The target is a mitochondrial pentatricopeptide repeat-containing protein from Sesamum, and the sequence used may be a single domain of it. The binding site is a helical, largely hydrophobic surface near the C-terminal end of that sequence. The binder is an 80-residue miniprotein.

Target sequence: MLFPAASKLASTYISYSKLLSQLSLTKSINQGLQIHAHLIKLRLSHDPKHRNHLINLYSKCKVFSDARKLIEECHEPDLVSWSSLISGYAQNGLGEEALLAFREMHVLGVKCNEFTFPSVLKACSNTKNFMLGTQVHGIIMVTGFESDVFVANTLVICKVWSFCRLEEVV

Starting binder: DDDDSSSSKRLEPKSATLTRDGNILTISIKFVNSKGETVDLEIKLEYEGGKVKSKKSDFSGNLSVRVVRKLTDFFVEAFQ

Structure prediction before any mutation:
């Protein structure tokens, strides 16, 4: 029994990752919860591949408390996990939560990429935190991400909103 | 009228692009003003030795020259 379970776990492991990716695309929260419960029972819920897919699933389904709990339980959350959470917050009007997650990511030394910067900049604009927006601008320029079209466009939009606040534009 | 800039008081950026071609940085912004009218602004910054050597702005639509000048200078400072 125990050895067949281990062999089945290897096969199931690959299958769960593919299934979780599909459930994220369809935003199938109830099926996702069932897969999560199965992974806990199989003692696979803390495997980095499954954890990252679950965080993405919960973020896409707007179940941010569960996504957040998985990140807090992780010793070293990776860029994909942070990006999924921050993007989910920013797209759903939870800008302050997105900025908090970004600060934690920054303290841990996890670097942003072309998917993270637009989400953080959108949150800066939505919360009117233009001081942080200026700091993010500096990071974008130093890392060379200003050449990414989506990052650059979002950065200009954020700067225009900052201008409107500073200059009154009367 | 001296307050024709009222259509410029509430500019809402709708889209923007930033492109670099050699030593020229081009910033293009599409706005909607307070009257709901679309305005397009293009700013070109030419660099020499890491500093802005020249600036040029073009716009179409109902946007005050004063706001265009201020926004152009703001971008010169931001991208210096």

All structures and outcomes here are computed, with each effect judged from the predicted interface and none measured in a laboratory.

In the starting model, the binder's first strand runs along target Ala152, Asn153, Val156, Ile157, Val160 and Trp161. Its second strand covers Val156 and Val160, and its helix extends the interface to His137, Leu155, Lys159 and Phe163. Each step alters the baseline, meaning the best design so far. All substitutions are in the binder.

## Step 1: Leu18Tyr and Val67Ile

Together, Leu18Tyr and Val67Ile score above the starting design and form the new baseline. On the first strand, Tyr18 keeps leucine's contacts with target Ala152 and Val156 and its backbone hydrogen bond to Asn153, while also reaching Glu146. In the helix, Ile67 rests against target Phe163, which valine only grazed. Binder Thr17 loses its packing with Asn153. Both larger side chains plausibly cover more target surface, but their contributions cannot be separated.

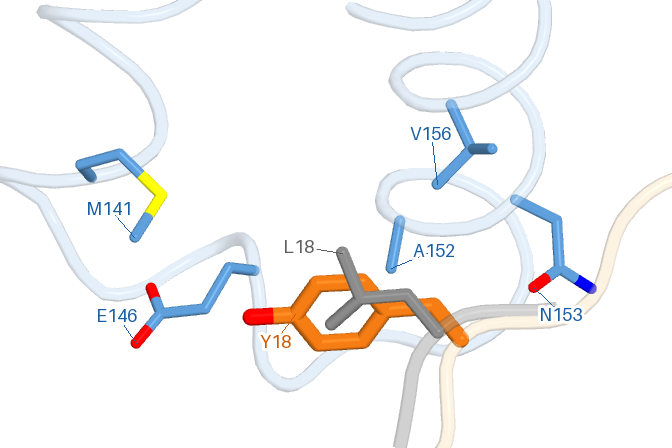
Leu18Tyr near target Glu146, Ala152, Asn153 and Val156, with the old side chain gray, the new one orange and target residues blue. Throughout, dashed lines are the polar contacts of just the one model drawn; some don't hold up in repeat predictions, and the text doesn't count them.

## Step 2: Ser15Asn and Ile27Val

With Ser15Asn and Ile27Val, the design scores far below the baseline and has no reliably predicted binding mode. Ser15, on the first strand, only brushes target Ile157, whereas Ile27, on the second, lies against Val156. Removing a methyl group may loosen that hydrophobic contact, or asparagine may fit poorly beside Ile157. Neither substitution is kept.

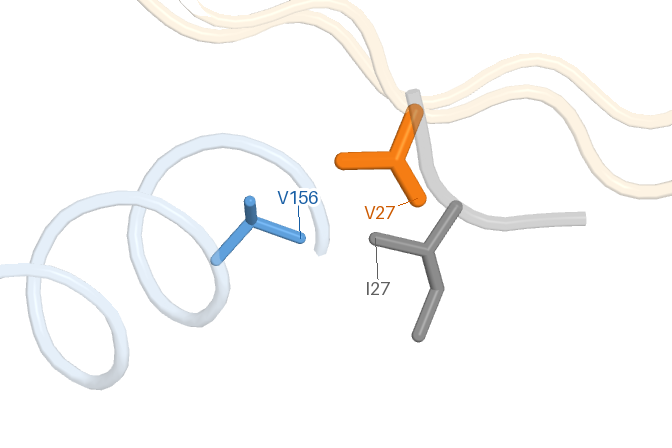
Ile27Val beside target Val156.

## Step 3: Lys9Gly and Ala16Asp

The pair Lys9Gly and Ala16Asp scores far below the baseline, leaving the binder's placement uncertain. Lys9, in a loop, touches target Glu168, and first-strand Ala16 nestles against Val156 and Ile157. Aspartate would bring a charge between these nonpolar residues, a likely penalty, while glycine removes the lysine side chain and makes the loop more flexible.

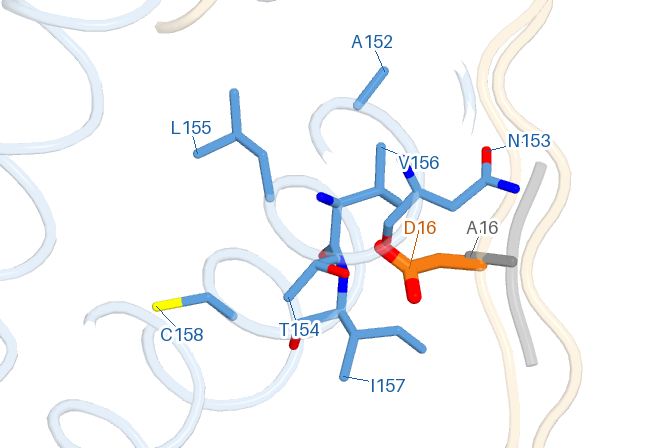
Ala16Asp, overlaid on the baseline pose, near target Asn153, Val156 and Ile157.

## Step 4: Thr17Asn and Phe79Tyr

Thr17Asn with Phe79Tyr scores above the baseline, and both are carried forward. First-strand position 17 makes only glancing contact with target Asn153 either way. In the helix, Tyr79 retains phenylalanine's contacts with target His137 and Leu155 and adds Met141, although binder Ile67 no longer leans on Phe163. The longer reach of the hydroxyl-bearing ring may explain the gain, but it is not tested alone.

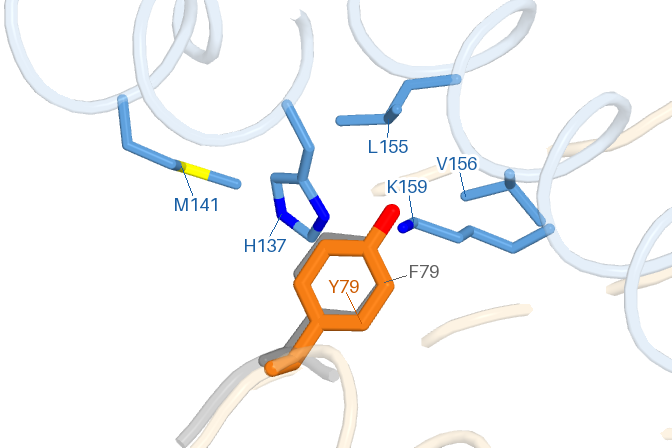
Phe79Tyr among target His137, Met141 and Leu155.

## Step 5: Ser15Thr and Phe75His

Combining Ser15Thr and Phe75His gives a design that scores far below the baseline, with no dependable model of the complex. Ser15 has little contact beyond grazing target Ile157. Phe75, in the helix, lies across target Val156, Lys159 and Val160, a greasy patch that the smaller, more polar histidine ring probably suits less well. The branched threonine could also contribute.

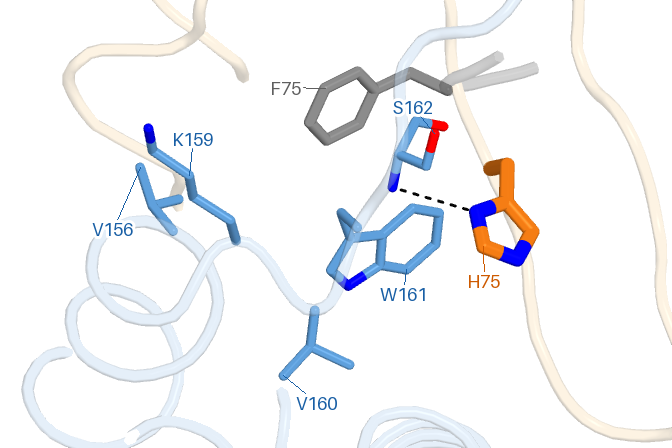
Phe75His near target Val156, Lys159 and Val160.

## Step 6: Asn17Thr and Phe74Glu

The variant carrying Asn17Thr and Phe74Glu scores far below the baseline. Position 17 still just brushes target Asn153. In the helix, Phe74 spans target Lys159, Ser162, Phe163 and Leu166, of which glutamate keeps only Phe163, and binder Tyr79 also loses Met141. Because earlier baselines tolerate Thr17, exchanging a broad aromatic face for a charged group is the likelier cause.

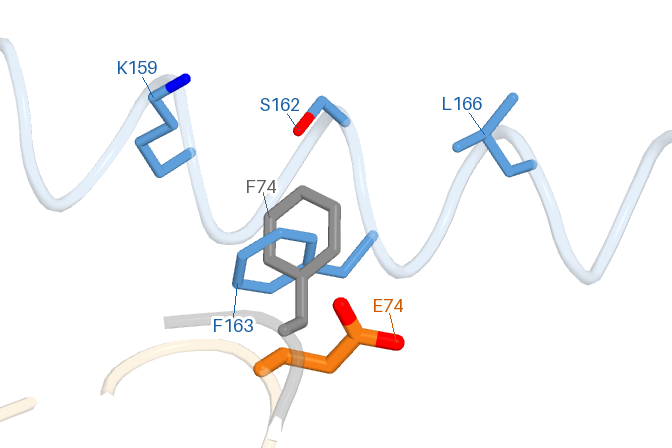
Phe74Glu with target Lys159, Ser162, Phe163 and Leu166.

## Step 7: Arg20Gln and Ile27Val

Arg20Gln paired with Ile27Val scores far below the baseline, and the prediction settles on no clear arrangement. First-strand Arg20 has no consistent target contact, while Ile27 meets target Val156. Ile27Val is shared with step 2, which suggests that the full isoleucine side chain matters, although both steps include another substitution.

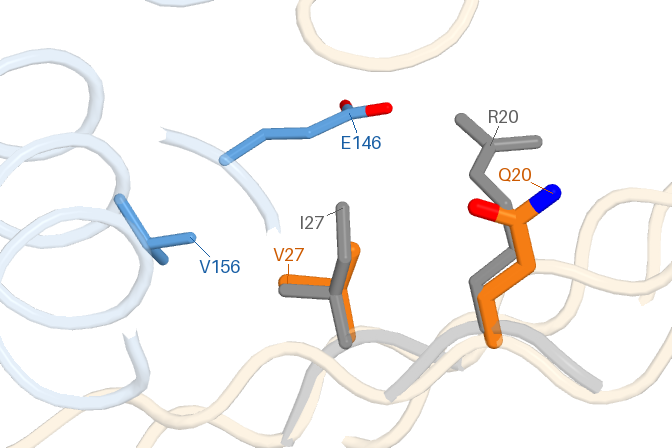
Ile27Val and Arg20Gln, overlaid on the baseline pose, with target Glu146 and Val156.

## Step 8: Ser8Leu, Leu11Lys and Ser15Ala

Ser8Leu, Leu11Lys and Ser15Ala jointly score above the baseline and replace it. At loop position 8, serine has no lasting target contact, but leucine settles against target Phe163 and Cys164. Lys11, also in a loop, gives up leucine's faint contacts with Trp161 and Cys164, and Ala15 grazes Ile157 as serine did. The loop may be trading a poorly placed hydrophobic group for a better placed one, though no single substitution can be credited.

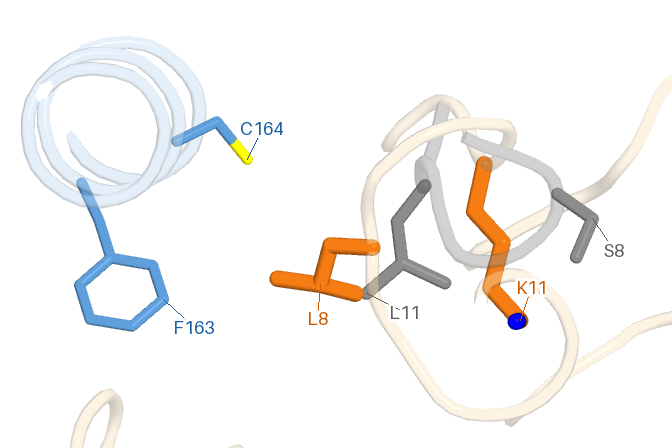
Ser8Leu and Leu11Lys near target Phe163 and Cys164, with the previous binder overlaid on the new pose.

## Step 9: Leu8Ala and Tyr79Met

After Leu8Ala and Tyr79Met, the design scores far below the baseline and cannot be placed reliably. Alanine is probably too short to match Leu8 against target Phe163 and Cys164, and methionine lacks the flat ring that Tyr79 presents to His137, Met141 and Leu155. Earlier baselines manage with a small serine at position 8, so losing the ring may matter more.

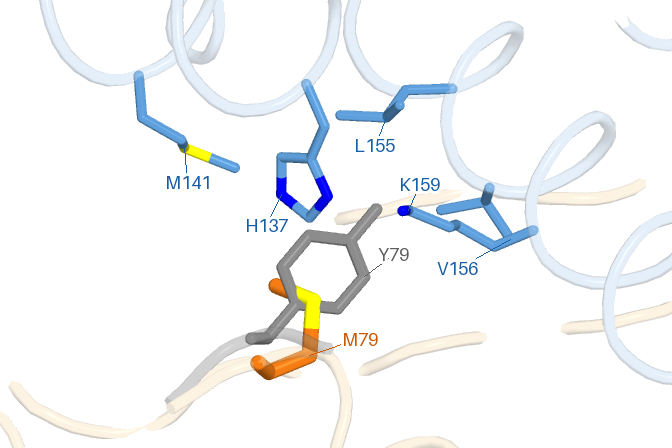
Tyr79Met, overlaid on the baseline pose, near target His137, Met141 and Leu155.

## Step 10: Leu8Gln and Phe75Tyr

Leu8Gln plus Phe75Tyr scores far below the baseline, with the binding geometry unresolved. Glutamine puts a polar amide where Leu8 meets target Phe163 and Cys164. Tyrosine preserves the ring that Phe75 lays on Val156, Lys159 and Val160, but its hydroxyl may find neither room nor a hydrogen-bond partner there.

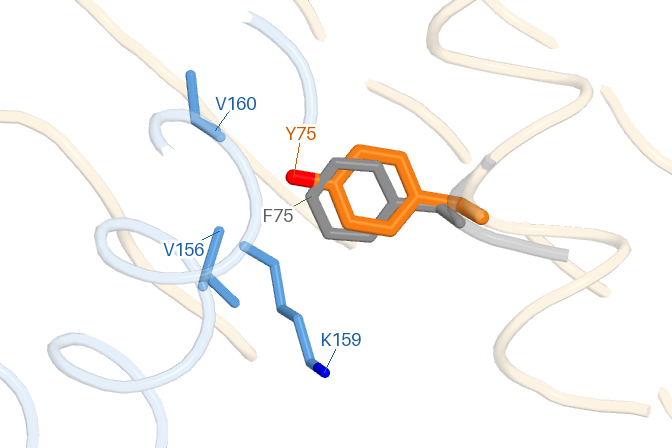
Phe75Tyr, overlaid on the baseline pose, beside target Val156, Lys159 and Val160.

## Step 11: Phe75Asn and Tyr79Arg

The helix substitutions Phe75Asn and Tyr79Arg score far below the baseline and yield no trustworthy complex. Two aromatic rings disappear at once, one from target Val156, Lys159 and Val160 and the other from His137, Met141 and Leu155. A short amide and a flexible, charged chain are presumably poor replacements on this mostly nonpolar surface.

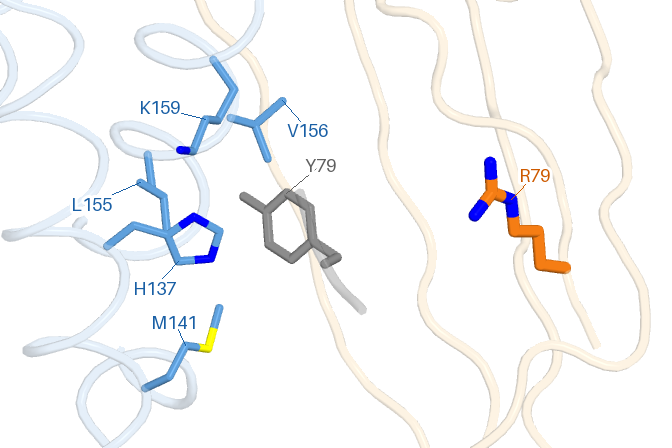
Tyr79Arg, overlaid on the baseline pose, near target His137, Met141, Leu155 and Lys159.

## Step 12: Phe31Trp and Ala78Thr

A design with Phe31Trp and Ala78Thr scores far below the baseline, and its position on the target is indeterminate. Second-strand Phe31 touches target Val160, and Ala78 in the helix sits against Lys159. Both replacements are bulkier, so crowding is plausible. Threonine also favors a helix less than alanine does.

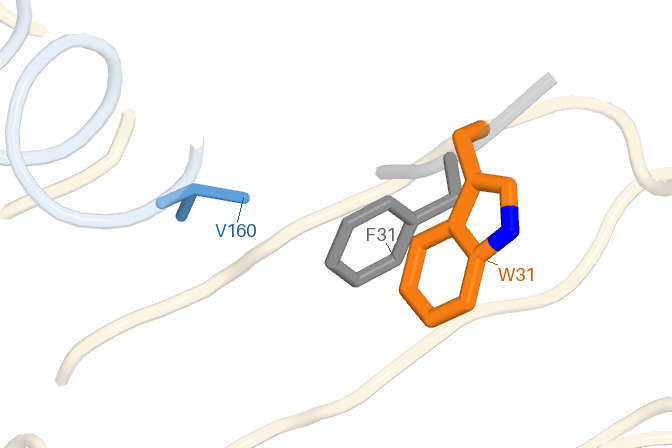
Phe31Trp, overlaid on the baseline pose, beside target Val160.

## Step 13: Ala15Leu and Phe31Asp

Ala15Leu and Phe31Asp together score far below the baseline, without a well-defined binding mode. Aspartate replaces the ring against target Val160 with a charge that is probably costly to bury. Ala15 only skims Ile157, so its contacts say little about the effect of leucine.

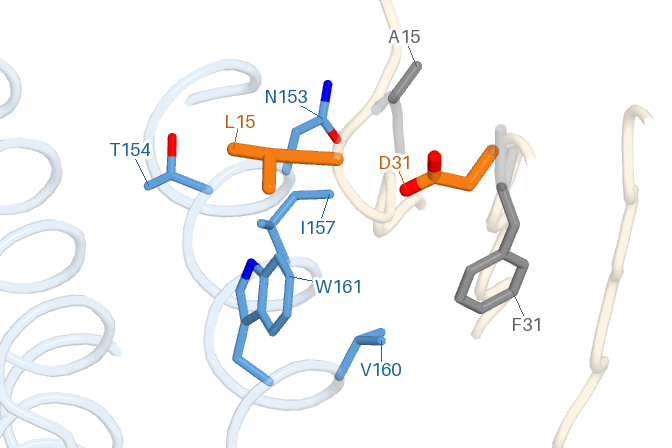
Ala15Leu and Phe31Asp, overlaid on the baseline pose, near target Ile157, Val160 and Trp161.

## Step 14: Tyr18Met, Leu71Asn and Phe74Glu

The combination of Tyr18Met, Leu71Asn and Phe74Glu scores far below the baseline and gives no credible docked structure. In the baseline, Tyr18 covers target Ala152 and Val156, and its backbone bond to Asn153 need not depend on the ring. Leu71 and Phe74 both meet Phe163 from the helix. Making both polar probably undermines that patch, in line with step 6, so little can be concluded about methionine.

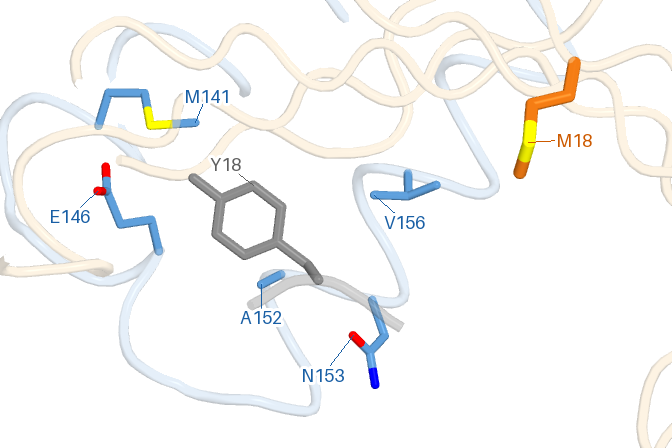
Tyr18Met, overlaid on the baseline pose, near target Ala152, Asn153 and Val156.

## Step 15: Ile27Lys and Ala78Gly

Introducing Ile27Lys and Ala78Gly produces a variant that scores far below the baseline, its orientation on the target unclear. Lysine brings a charge to the place where Ile27 meets target Val156. Glycine removes the methyl group that Ala78 sets against Lys159 and tends to destabilize helices. Either could account for the drop.

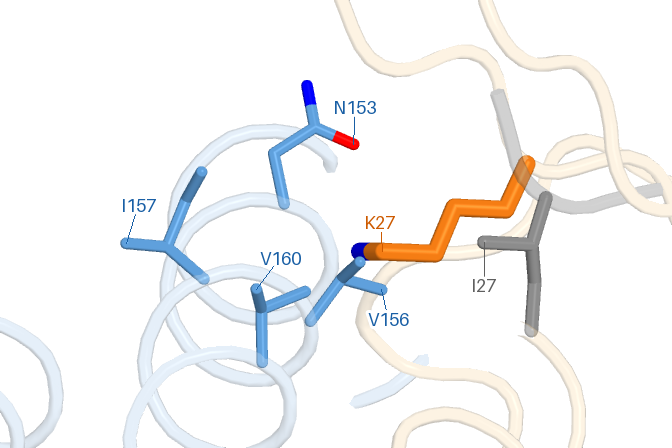
Ile27Lys, overlaid on the baseline pose, near target Val156 and Val160.

## Step 16: Arg20Leu and Phe75Glu

Arg20Leu with Phe75Glu scores far below the baseline, and no convincing complex emerges. Arg20 has no regular target contact to lose, though an effect on the binder's fold is possible. Glutamate might in principle pair with target Lys159, but it cannot reproduce the nonpolar cover that Phe75 gives Val156 and Val160, the more likely problem.

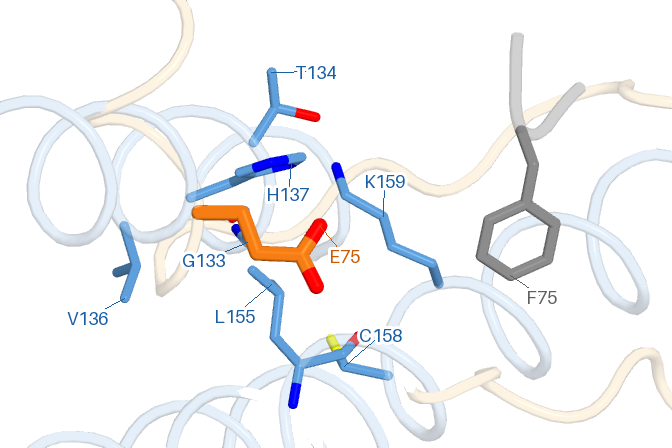
Phe75Glu, overlaid on the baseline pose, near target His137, Leu155 and Lys159.

## Step 17: Leu71Ala and Phe74Tyr

With Leu71Ala and Phe74Tyr, the design scores far below the baseline, and its placement is unreliable. Alanine may leave a gap where Leu71 meets target Phe163. Tyrosine adds a hydroxyl to the ring that contacts Lys159, Ser162, Phe163 and Leu166, which could disturb the fit, but the two effects cannot be told apart.

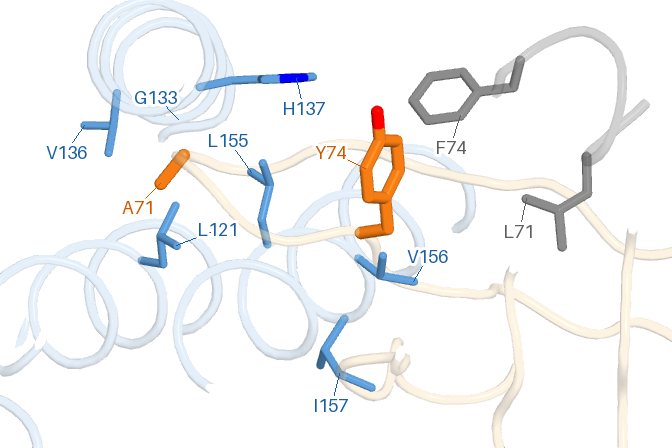
Phe74Tyr and Leu71Ala, overlaid on the baseline pose, with target His137, Leu155 and Val156.

## The resulting design

The best design is that of step 8, which carries Ser8Leu, Leu11Lys, Ser15Ala, Thr17Asn, Leu18Tyr, Val67Ile and Phe79Tyr. It scores far above the starting design, and its interface is predicted with confidence.

Final binder: DDDDSSSLKRKEPKAANYTRDGNILTISIKFVNSKGETVDLEIKLEYEGGKVKSKKSDFSGNLSVRIVRKLTDFFVEAYQ

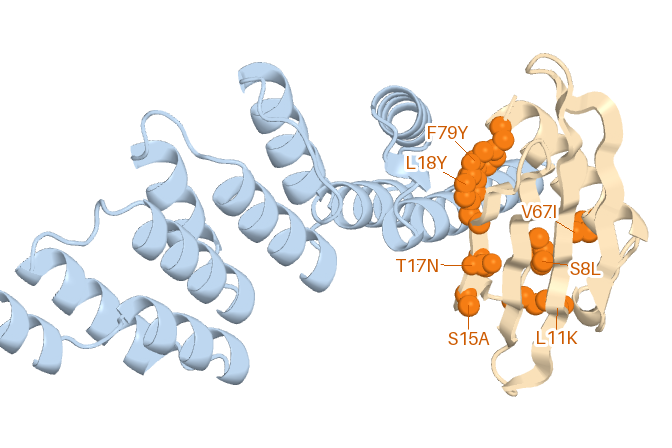
The final complex, with the target pale blue, the binder pale orange and side chains that differ from the start as orange spheres.

## What the target asks of a binder

The predictions favor continuous nonpolar cover of the target helices, although the grouped substitutions make each positional preference an inference. Around target Val156 and Val160, they favor a small Ala16, aliphatic Ile27 and Ile29, and the rings of Tyr18, Phe31 and Phe75. Binder Ala16 and Tyr18 also make backbone hydrogen bonds to target Asn153, while Glu12 and Pro13 lie against Trp161.

Target Phe163 is best served by binder Leu8, Leu71 and Phe74, alongside Lys70, which forms a modelled salt bridge with target Glu167. A small Ala78 suits target Lys159, and an aromatic residue at 79, tyrosine in the best design, suits His137, Met141 and Leu155. Position 15 appears to prefer alanine or serine.

The predictions argue against charged or polar replacements at binder positions 16, 27, 31, 71, 74 and 75, and against losing the ring at 79. Even conservative changes such as Ile27Val, Phe31Trp, Phe74Tyr and Phe75Tyr occur only in variants that score far below the baseline, so this surface appears to need a close match in shape as well as hydrophobicity.